These notes follow an antibody Fv, a heavy-chain and a light-chain variable domain, placed against an anti-sigma factor antagonist from Carbonactinospora thermoautotrophica; the sequence used may be one domain of that protein. Proteins of this family help control transcription by binding anti-sigma factors. Structures and outcomes alike were computed from modeled complexes of target and binder, and none was measured.

Target sequence: MATVRSRGRGLAVVSVHGELDLSTAPQLRLLLCETIALARRDGPPTVVVDLADVPFADISGLDAVAGVVPAVRACGGRLRVARATPQIRRLLDLVPMPALLPLYDEVEQALEVV

Starting design: VH: QVQLVQSGAEVKKPGSSVKVSCKASGYTNPFGVLHWVRQAPGQGLEWMGWIIPELGLTQYNEKFKGRVTITADKSTSTAYMELSSLRSEDTAVYYCARIDILYIYWGQGTTVTVSS VL: DIQMTQSPSSLSASVGDRVTITCKASQNIEGYLAWYQQKPGKAPKSLISSANYLQSGVPSRFSGSGSGTDFTLTISSLQPEDFATYFCQQYDTGRLTFGQGTKVEIK

Predicted structure:
């Protein structure tokens, strides 16, 4: 489950709720792609994925979010992640996920990066 | 695990068109950004364009605009590149490619020969 | 467009040598850089993504480094099967661009 809030000027926040895994990842990826398409109408798309309400993710779930990064960048935008839970942060330490998926402590920090 | 399988080699006459297919399998996001790239004999690689099938968005290299059409059929996980008004300099190996953050996938290539 | 410039254009080396190839981007591409190996008559083989992430099945003698505009591919101990052309490619933007290639010849 996820909710989308537009902030104008190409900015959008996607708040994900519940577990992020192989079974939930396809719908999230589609939603992220649609969010990119809508946001780019107002400027270069910046999409912040807020994970505060994701108590559990596995590698397949996180890879689904990372898999959208090429599409965001093809559209001239950026994908950022905010408020990853301690479980998600520990998972990211265990995988060869590059620093190319920037993590932020707060949604507003992720929105303000130029 | 991820595979991109392209259609077979083609021999074409100048002025005709060619349509190359690229079928994707083995991954959970079949419709990321799919690129088309070609390599003429003895030459480097040349980007032709991309498609994001879920969004119906494309971008083309300006050198090819008007001659290149990239499409996708999501129900079969297959993308297509059509190049029209073929010339001898279009003789090349044509590749589809998906380039994620960490993982790079290329099709095996499709040789297109344009000769009279 | 982002221009990718490789150095050198060719080199000759002996088995066991350490080989270094550089790639410079005309603008900051962060870490969105890939390295490929290509042998005559063959499709390109992916070696490295994200500047330093080794692809599956690629021998550990291959490594990559760099970020921003300056990148390096290193072969720590050249083997006879490493005779090939190597090239970099950026994917910072959707418009892919490629280096001109570096031909590595075995003495």

Residues are numbered sequentially along each chain, not by an antibody numbering scheme.

The starting design sat mainly on helical parts of the target, and its two chains did different work. The heavy chain supplied a largely nonpolar surface: Val33 lay against target Pro70 and Ala71, Trp50 against Ala74, Ile52 against Ala71, Leu55 against Cys33 and Leu57 against Arg40. In the third heavy-chain loop, Ile101 reached Ala66 and Leu100, and Leu102 reached Met97 and Pro98. The light chain faced a positively charged area. Its Glu30 and Asp92 formed salt bridges with target Arg73, and its Tyr32 lay against Arg73 and Leu100. This design was the first reference; each step below was compared with the reference of the moment, which changed only when a variant was predicted to do better.

The first step made one substitution, light-chain Thr93 to Arg. This variant, scored against the target, was predicted to show about no change in affinity, so the reference stayed. Thr93, in the third light-chain loop, had only grazed target Arg73. Arg93 came close to target Arg78, a like charge, while neighboring Gly94 gained a backbone-to-backbone hydrogen bond with Arg73. Repulsion and the new bond may have roughly offset each other.

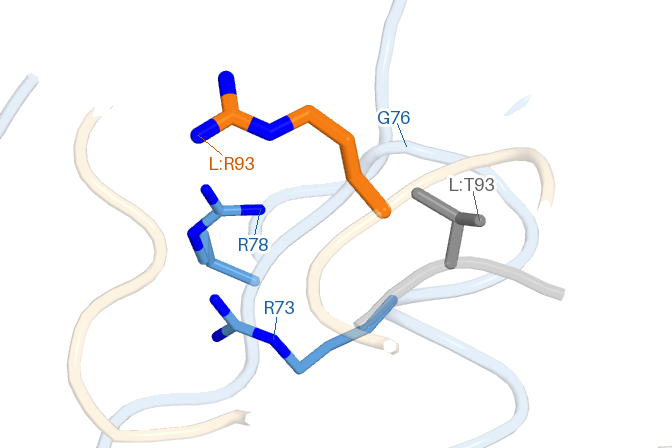
Light-chain Thr93 to Arg, with the old side chain in gray, the new one in orange and target residues Arg73, Gly76 and Arg78 in blue. Only one of the repeated predictions is pictured each time, with dashes for its possible hydrogen bonds; the text counts only contacts that most of the models share.

The next step combined heavy-chain Phe31 to Ile, heavy-chain Leu57 to Ile and light-chain Asp92 to Asn. Following these substitutions, the target was predicted to be bound better than by the reference, and the triple variant took its place. Phe31 had made no lasting contact, whereas Ile31 settled against target Arg29 and Cys33. Ile57 stayed against Arg40, as Leu57 had. Asn92 gave up the salt bridge with Arg73 but kept hydrogen bonds to it. The new nonpolar contact at 31 may have helped, though the three effects cannot be separated.

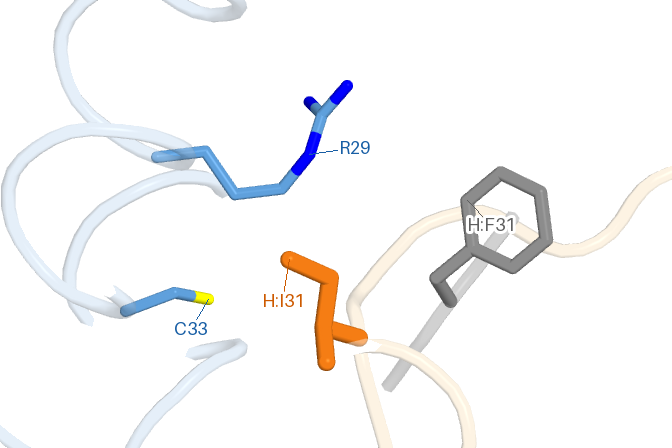
Heavy-chain Phe31 to Ile, shown with target residues Arg29 and Cys33.

Light-chain Thr93 to Arg was then made again, now on the new reference. Against the target, the substitution was predicted to have about no effect, and the reference was kept. This time the Arg93 side chain formed a hydrogen bond to the backbone of target Gly76, but it again lay near Arg78. As before, a gained hydrogen bond may have been paid for by placing positive charge beside positive charge.

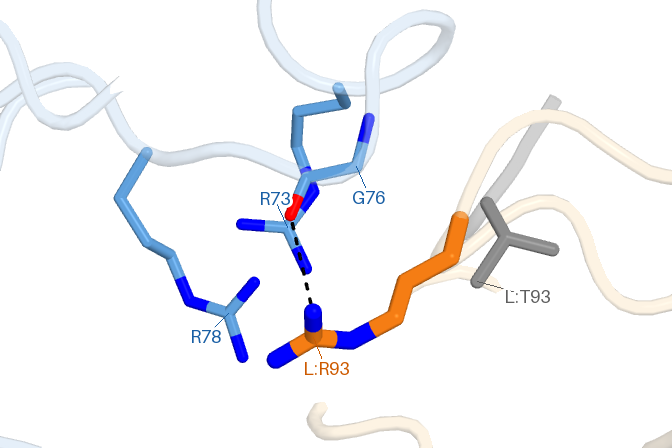
Light-chain Thr93 to Arg on the later reference, shown with target residues Arg73, Gly76 and Arg78.

The following step changed light-chain Gly94 to Leu. This variant, scored against the target, was predicted to suffer a large loss in affinity, and the reference stayed. Gly94 had sat at the margin of target Arg73 and Ala74. Leu94 made fuller contact, with Pro70 and Ala74, but elsewhere heavy-chain Val33 lost Ala71 and heavy-chain Leu102 lost Pro96. The larger side chain probably displaced contacts worth more than those it made.

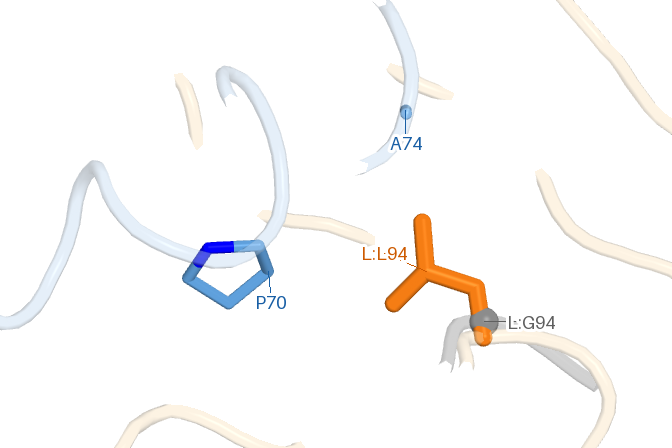
Light-chain Gly94 to Leu, with the old binder laid onto the new pose and target residues Pro70 and Ala74 drawn.

Next came heavy-chain Asp100 to Met. Following this substitution, the target was predicted to be bound far worse than by the reference, which was retained. Asp100, in the third heavy-chain loop, had only a marginal contact with target Pro70, and Met100 had much the same. The substitution removed a negative charge and added a nonpolar side chain, but the contacts do not explain so large an effect.

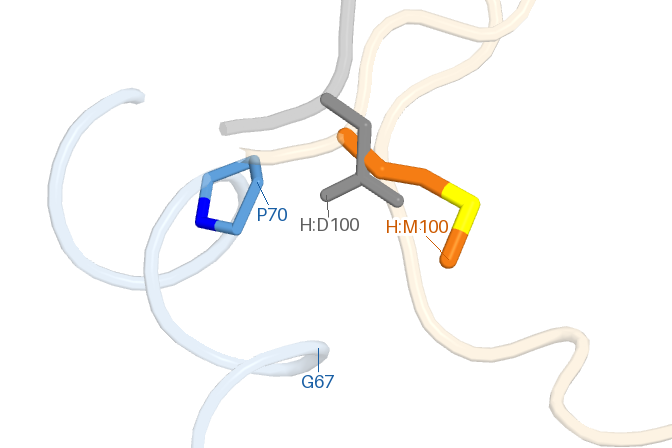
Heavy-chain Asp100 to Met, shown with target residues Gly67 and Pro70.

Another step joined heavy-chain Ile99 to Phe, heavy-chain Leu102 to Met and light-chain Gly31 to Asn. Against the target, the set was predicted to have about no effect, and the reference was unchanged. Phe99 remained at the edge of target Pro70, as Ile99 had been. Met102 exchanged Pro96 for Leu100, and heavy-chain Ile101 gained Gly67. Asn31 made only slight contact, with Ala99 in place of Leu100. One nonpolar contact had largely replaced another, which may be why little changed.

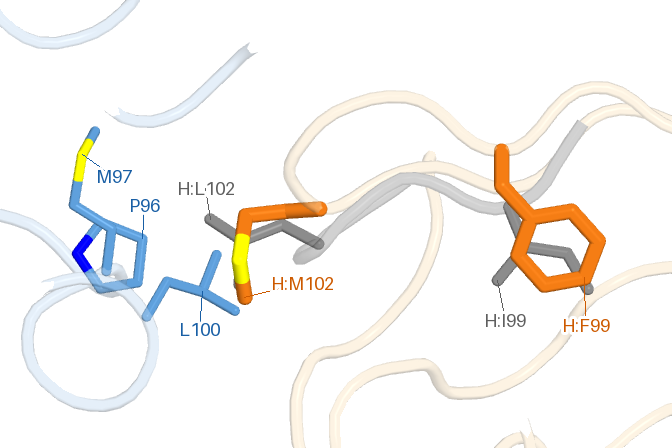
Heavy-chain Ile99 to Phe and Leu102 to Met, shown with target residues Pro96, Met97 and Leu100.

The step after that combined heavy-chain Leu55 to Tyr, heavy-chain Asp100 to Gly and light-chain Gly94 to Pro. This variant, scored against the target, was predicted to show a large loss in affinity, so the reference held. In the reference, Leu55 lay against target Cys33, while Asp100 and Gly94 were peripheral. The variant's modeled placement was too uncertain to read contacts from. Tyr55 may have been too large or too polar for its site, but this step cannot separate the three changes.

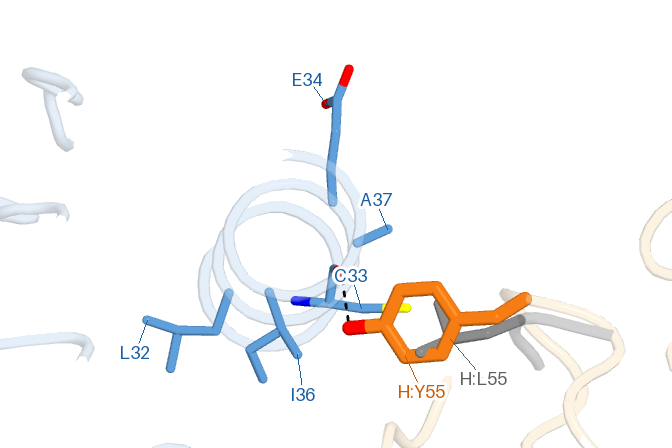
Heavy-chain Leu55 to Tyr, shown with target residues Leu32, Cys33, Glu34, Ile36 and Ala37.

Heavy-chain Ile99 to Val and light-chain Glu30 to Gln were then tried together. Following these substitutions, the target was predicted to be bound worse than by the reference, which stayed in place. Val99, like Ile99, only skirted target Pro70. Glu30 had formed salt bridges with target Arg73 and Arg78; Gln30 kept just a slight contact with Arg73. Loss of the negative charge is a plausible reason, although the pair was not tested apart.

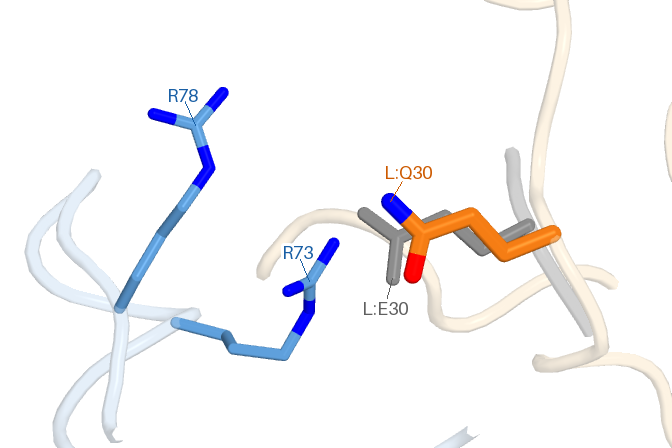
Light-chain Glu30 to Gln, shown with target residues Arg73 and Arg78.

A further step paired heavy-chain Leu55 to Asp with light-chain Gly94 to Val. Against the target, the pair was predicted to be strongly unfavorable, and the reference was not replaced. Leu55 had rested on target Cys33 and Gly94 had been marginal to Arg73 and Ala74. The model gave no dependable placement for the variant, so its new contacts are unknown. A charged side chain may suit the Cys33 site poorly, but Val94 could also have contributed.

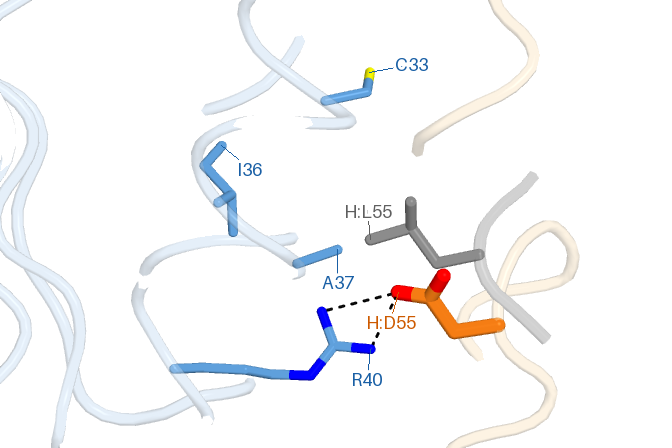
Heavy-chain Leu55 to Asp, shown with target residues Cys33, Ile36, Ala37 and Arg40.

The next trio was heavy-chain Ile57 to Tyr, heavy-chain Leu102 to Pro and light-chain Glu30 to Pro. This variant, scored against the target, was predicted to undergo a large loss in affinity, leaving the reference as it was. Tyr57 kept target Arg40 and added Cys75, and Pro102 moved from Pro96 to Pro98. Pro30 of the light chain touched Leu100 but could not replace Glu30's salt bridges with Arg73 and Arg78. The whole binder shifted, and heavy-chain Ile101 lost Ala66 and Leu100. The missing charge may have mattered, but the changes came together.

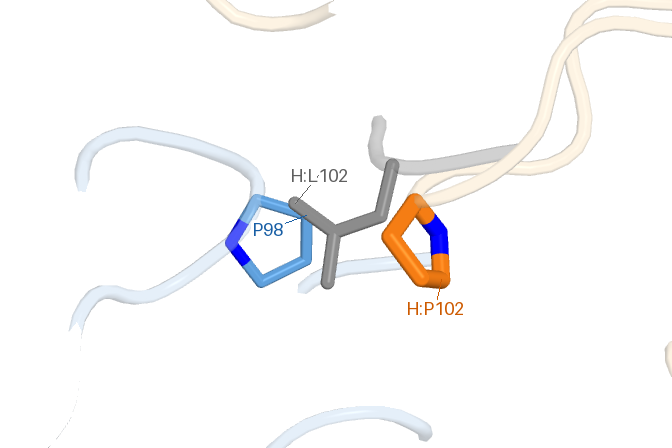
Heavy-chain Leu102 to Pro, with the old binder laid onto the new pose and target residue Pro98 drawn.

Light-chain Ser50 to Asp was a single substitution in the second light-chain loop. Following it, the target was predicted to be bound better than by the reference, and the variant was carried forward. Ser50 had brushed target Leu100, while Asp50 showed no lasting contact of its own. Elsewhere, the backbone of light-chain Asn92 gained a hydrogen bond to Arg78, but Glu30 lost its salt bridge with Arg73, and Tyr32 and Tyr53 lost Leu100 and Pro96. An added negative charge may suit this arginine-bearing area, though the contacts do not show it directly.

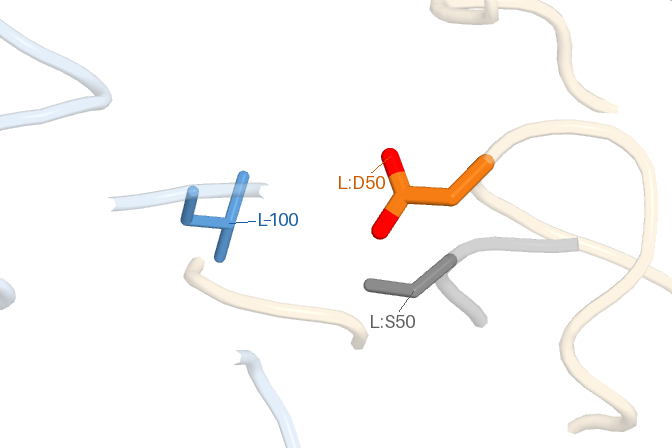
Light-chain Ser50 to Asp, shown with target residue Leu100.

Heavy-chain Leu55 to Arg followed, alone. Against the target, this substitution was predicted to be strongly unfavorable, and the reference remained. Leu55 again lay against target Cys33, and again no trustworthy placement was found for the variant. With nothing else changed, the predicted loss belongs to position 55. A large charged side chain probably cannot stand in for a nonpolar one here.

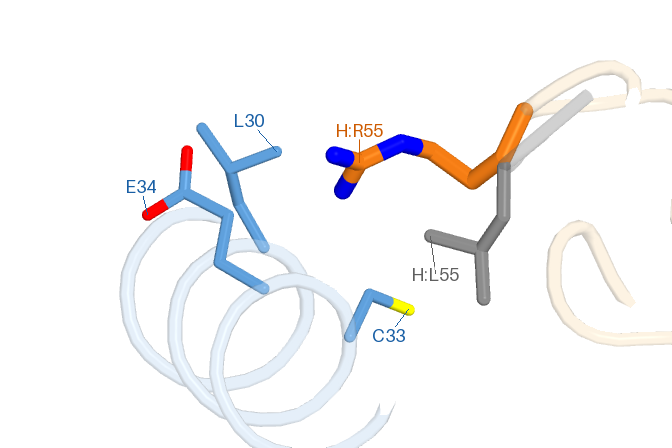
Heavy-chain Leu55 to Arg, with the variant laid onto the earlier design's pose and target residues Leu30, Cys33 and Glu34 drawn.

The step that came next held heavy-chain Ile52 to Phe, heavy-chain Asp100 to Asn and light-chain Asn92 to Asp. This variant, scored against the target, was predicted to show a large loss in affinity, and the reference stood. Ile52 had lain against target Ala71, Asp100 had skirted Pro70, and Asn92 had hydrogen-bonded with Arg78. No reliable pose emerged to show what replaced these contacts. Phe52 may have been too bulky beside Ala71, but no single change can be blamed.

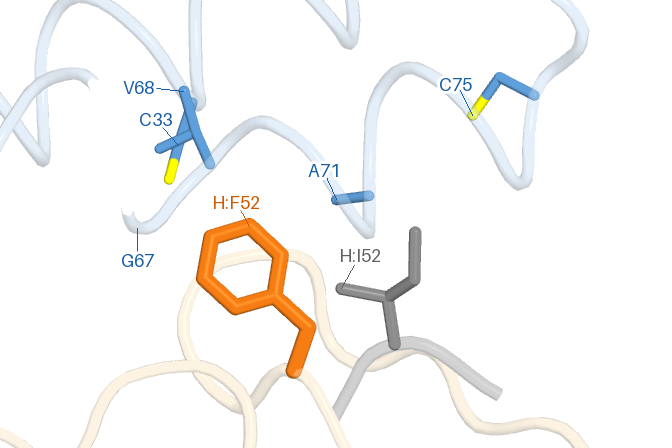
Heavy-chain Ile52 to Phe, shown with target residues Cys33, Gly67, Val68, Ala71 and Cys75.

Heavy-chain Ile57 to Val and light-chain Asn92 to Tyr formed the next pair. Following these substitutions, the target was predicted to be bound far worse than by the reference, which was kept. Val57 held target Arg40 but lost Ala37. Tyr92 lay against Arg73 and still hydrogen-bonded with Arg78. However, light-chain Glu30 lost its salt bridge with Arg78, and Gly94 lost its backbone bond with Ala74. The bulk of Tyr92 may have disturbed these neighbors, though Val57 cannot be ruled out.

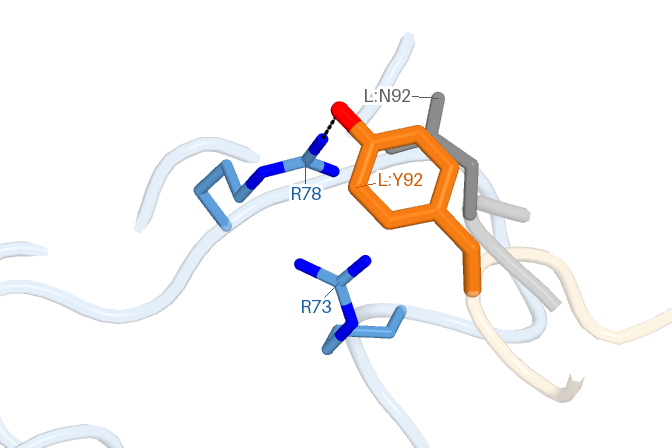
Light-chain Asn92 to Tyr, shown with target residues Arg73 and Arg78.

Two substitutions in the third heavy-chain loop were then made together, Ile99 to Thr and Ile101 to Phe. Against the target, the pair was predicted to be favorable, and it became the reference. Thr99 lay against target Pro70, which Ile99 had only grazed. Phe101 kept Ala66, Gly67 and Leu100, added Asp63 and gave up Pro70. Heavy-chain Leu55 gained Ile36, and light-chain Tyr32 gained a hydrogen bond with Arg78. The larger aromatic ring may have filled its site better, but the share of each change is unknown.

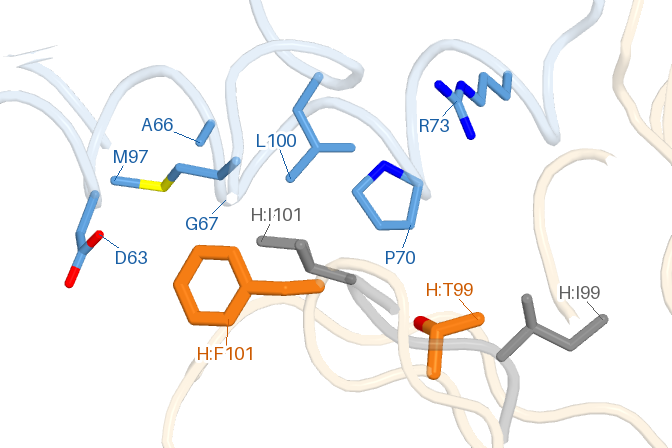
Heavy-chain Ile99 to Thr and Ile101 to Phe, shown with target residues Asp63, Ala66, Gly67, Pro70, Arg73, Met97 and Leu100.

Heavy-chain Ile31 to Tyr was tried alone on that reference. This variant, scored against the target, was predicted to show a loss in affinity, so it was not adopted. Tyr31 still touched target Arg29 and Cys33, as Ile31 had, but heavy-chain Leu55 lost Ile36. A bulkier, more polar side chain may fit less well here.

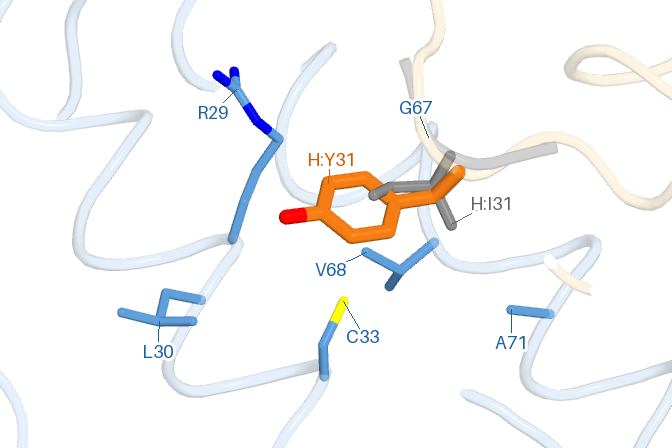
Heavy-chain Ile31 to Tyr, shown with target residues Arg29, Leu30, Cys33, Gly67, Val68 and Ala71.

The best design overall was therefore the one carrying heavy-chain Ile31, Ile57, Thr99 and Phe101 with light-chain Asp50 and Asn92. It was predicted to bind far better than the starting design. In its final model, Asp50 formed a salt bridge with target Arg73.

Final design: VH: QVQLVQSGAEVKKPGSSVKVSCKASGYTNPIGVLHWVRQAPGQGLEWMGWIIPELGITQYNEKFKGRVTITADKSTSTAYMELSSLRSEDTAVYYCARTDFLYIYWGQGTTVTVSS VL: DIQMTQSPSSLSASVGDRVTITCKASQNIEGYLAWYQQKPGKAPKSLISDANYLQSGVPSRFSGSGSGTDFTLTISSLQPEDFATYFCQQYNTGRLTFGQGTKVEIK

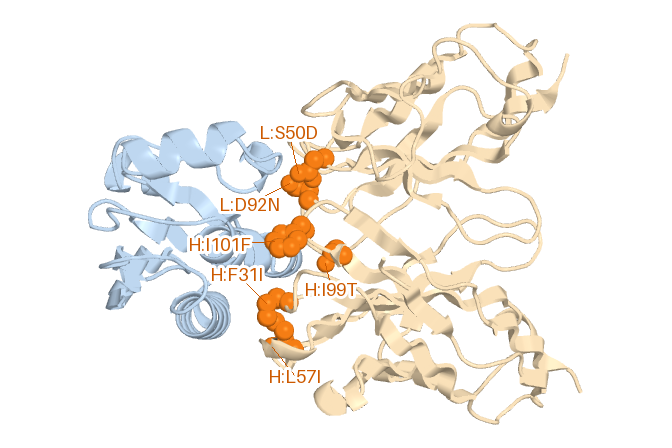
The whole final complex, with the target in pale blue, the binder in pale orange and the side chains that differ from the start as orange spheres.

Taken together, the predictions favor a binder with a nonpolar heavy-chain surface and a negatively charged, hydrogen-bonding light-chain edge. On the heavy chain, position 55 is the clearest case: Leu suits target Cys33 and Ile36, Arg alone was predicted to be far worse, and Tyr and Asp appeared only in variants that also fared far worse. Ile at 31 is favored over Tyr. Ile52 and Ile57 also belong to this surface, although their replacements were never tested alone. Phe101 beside Ala66, Gly67 and Leu100, with Thr99 against Pro70, is favored as a pair.

On the light chain, the target's Arg73 and Arg78 call for acidic or hydrogen-bonding side chains. Asp50 was supported by a single substitution. Glu30 is best kept, since both variants lacking it were predicted to be worse, though each carried other changes. Asn92 served well within a favorable set, and extra positive charge at 93 brought no predicted benefit.

Two positions call for restraint. Light-chain Gly94 should stay small, as Leu alone was predicted to be far worse. Heavy-chain Asp100 should also be left alone: Met was predicted to be far worse, for reasons the contacts do not reveal. Above all, the predictions advise against polar or charged side chains at heavy-chain 55 and added bulk at light-chain 94.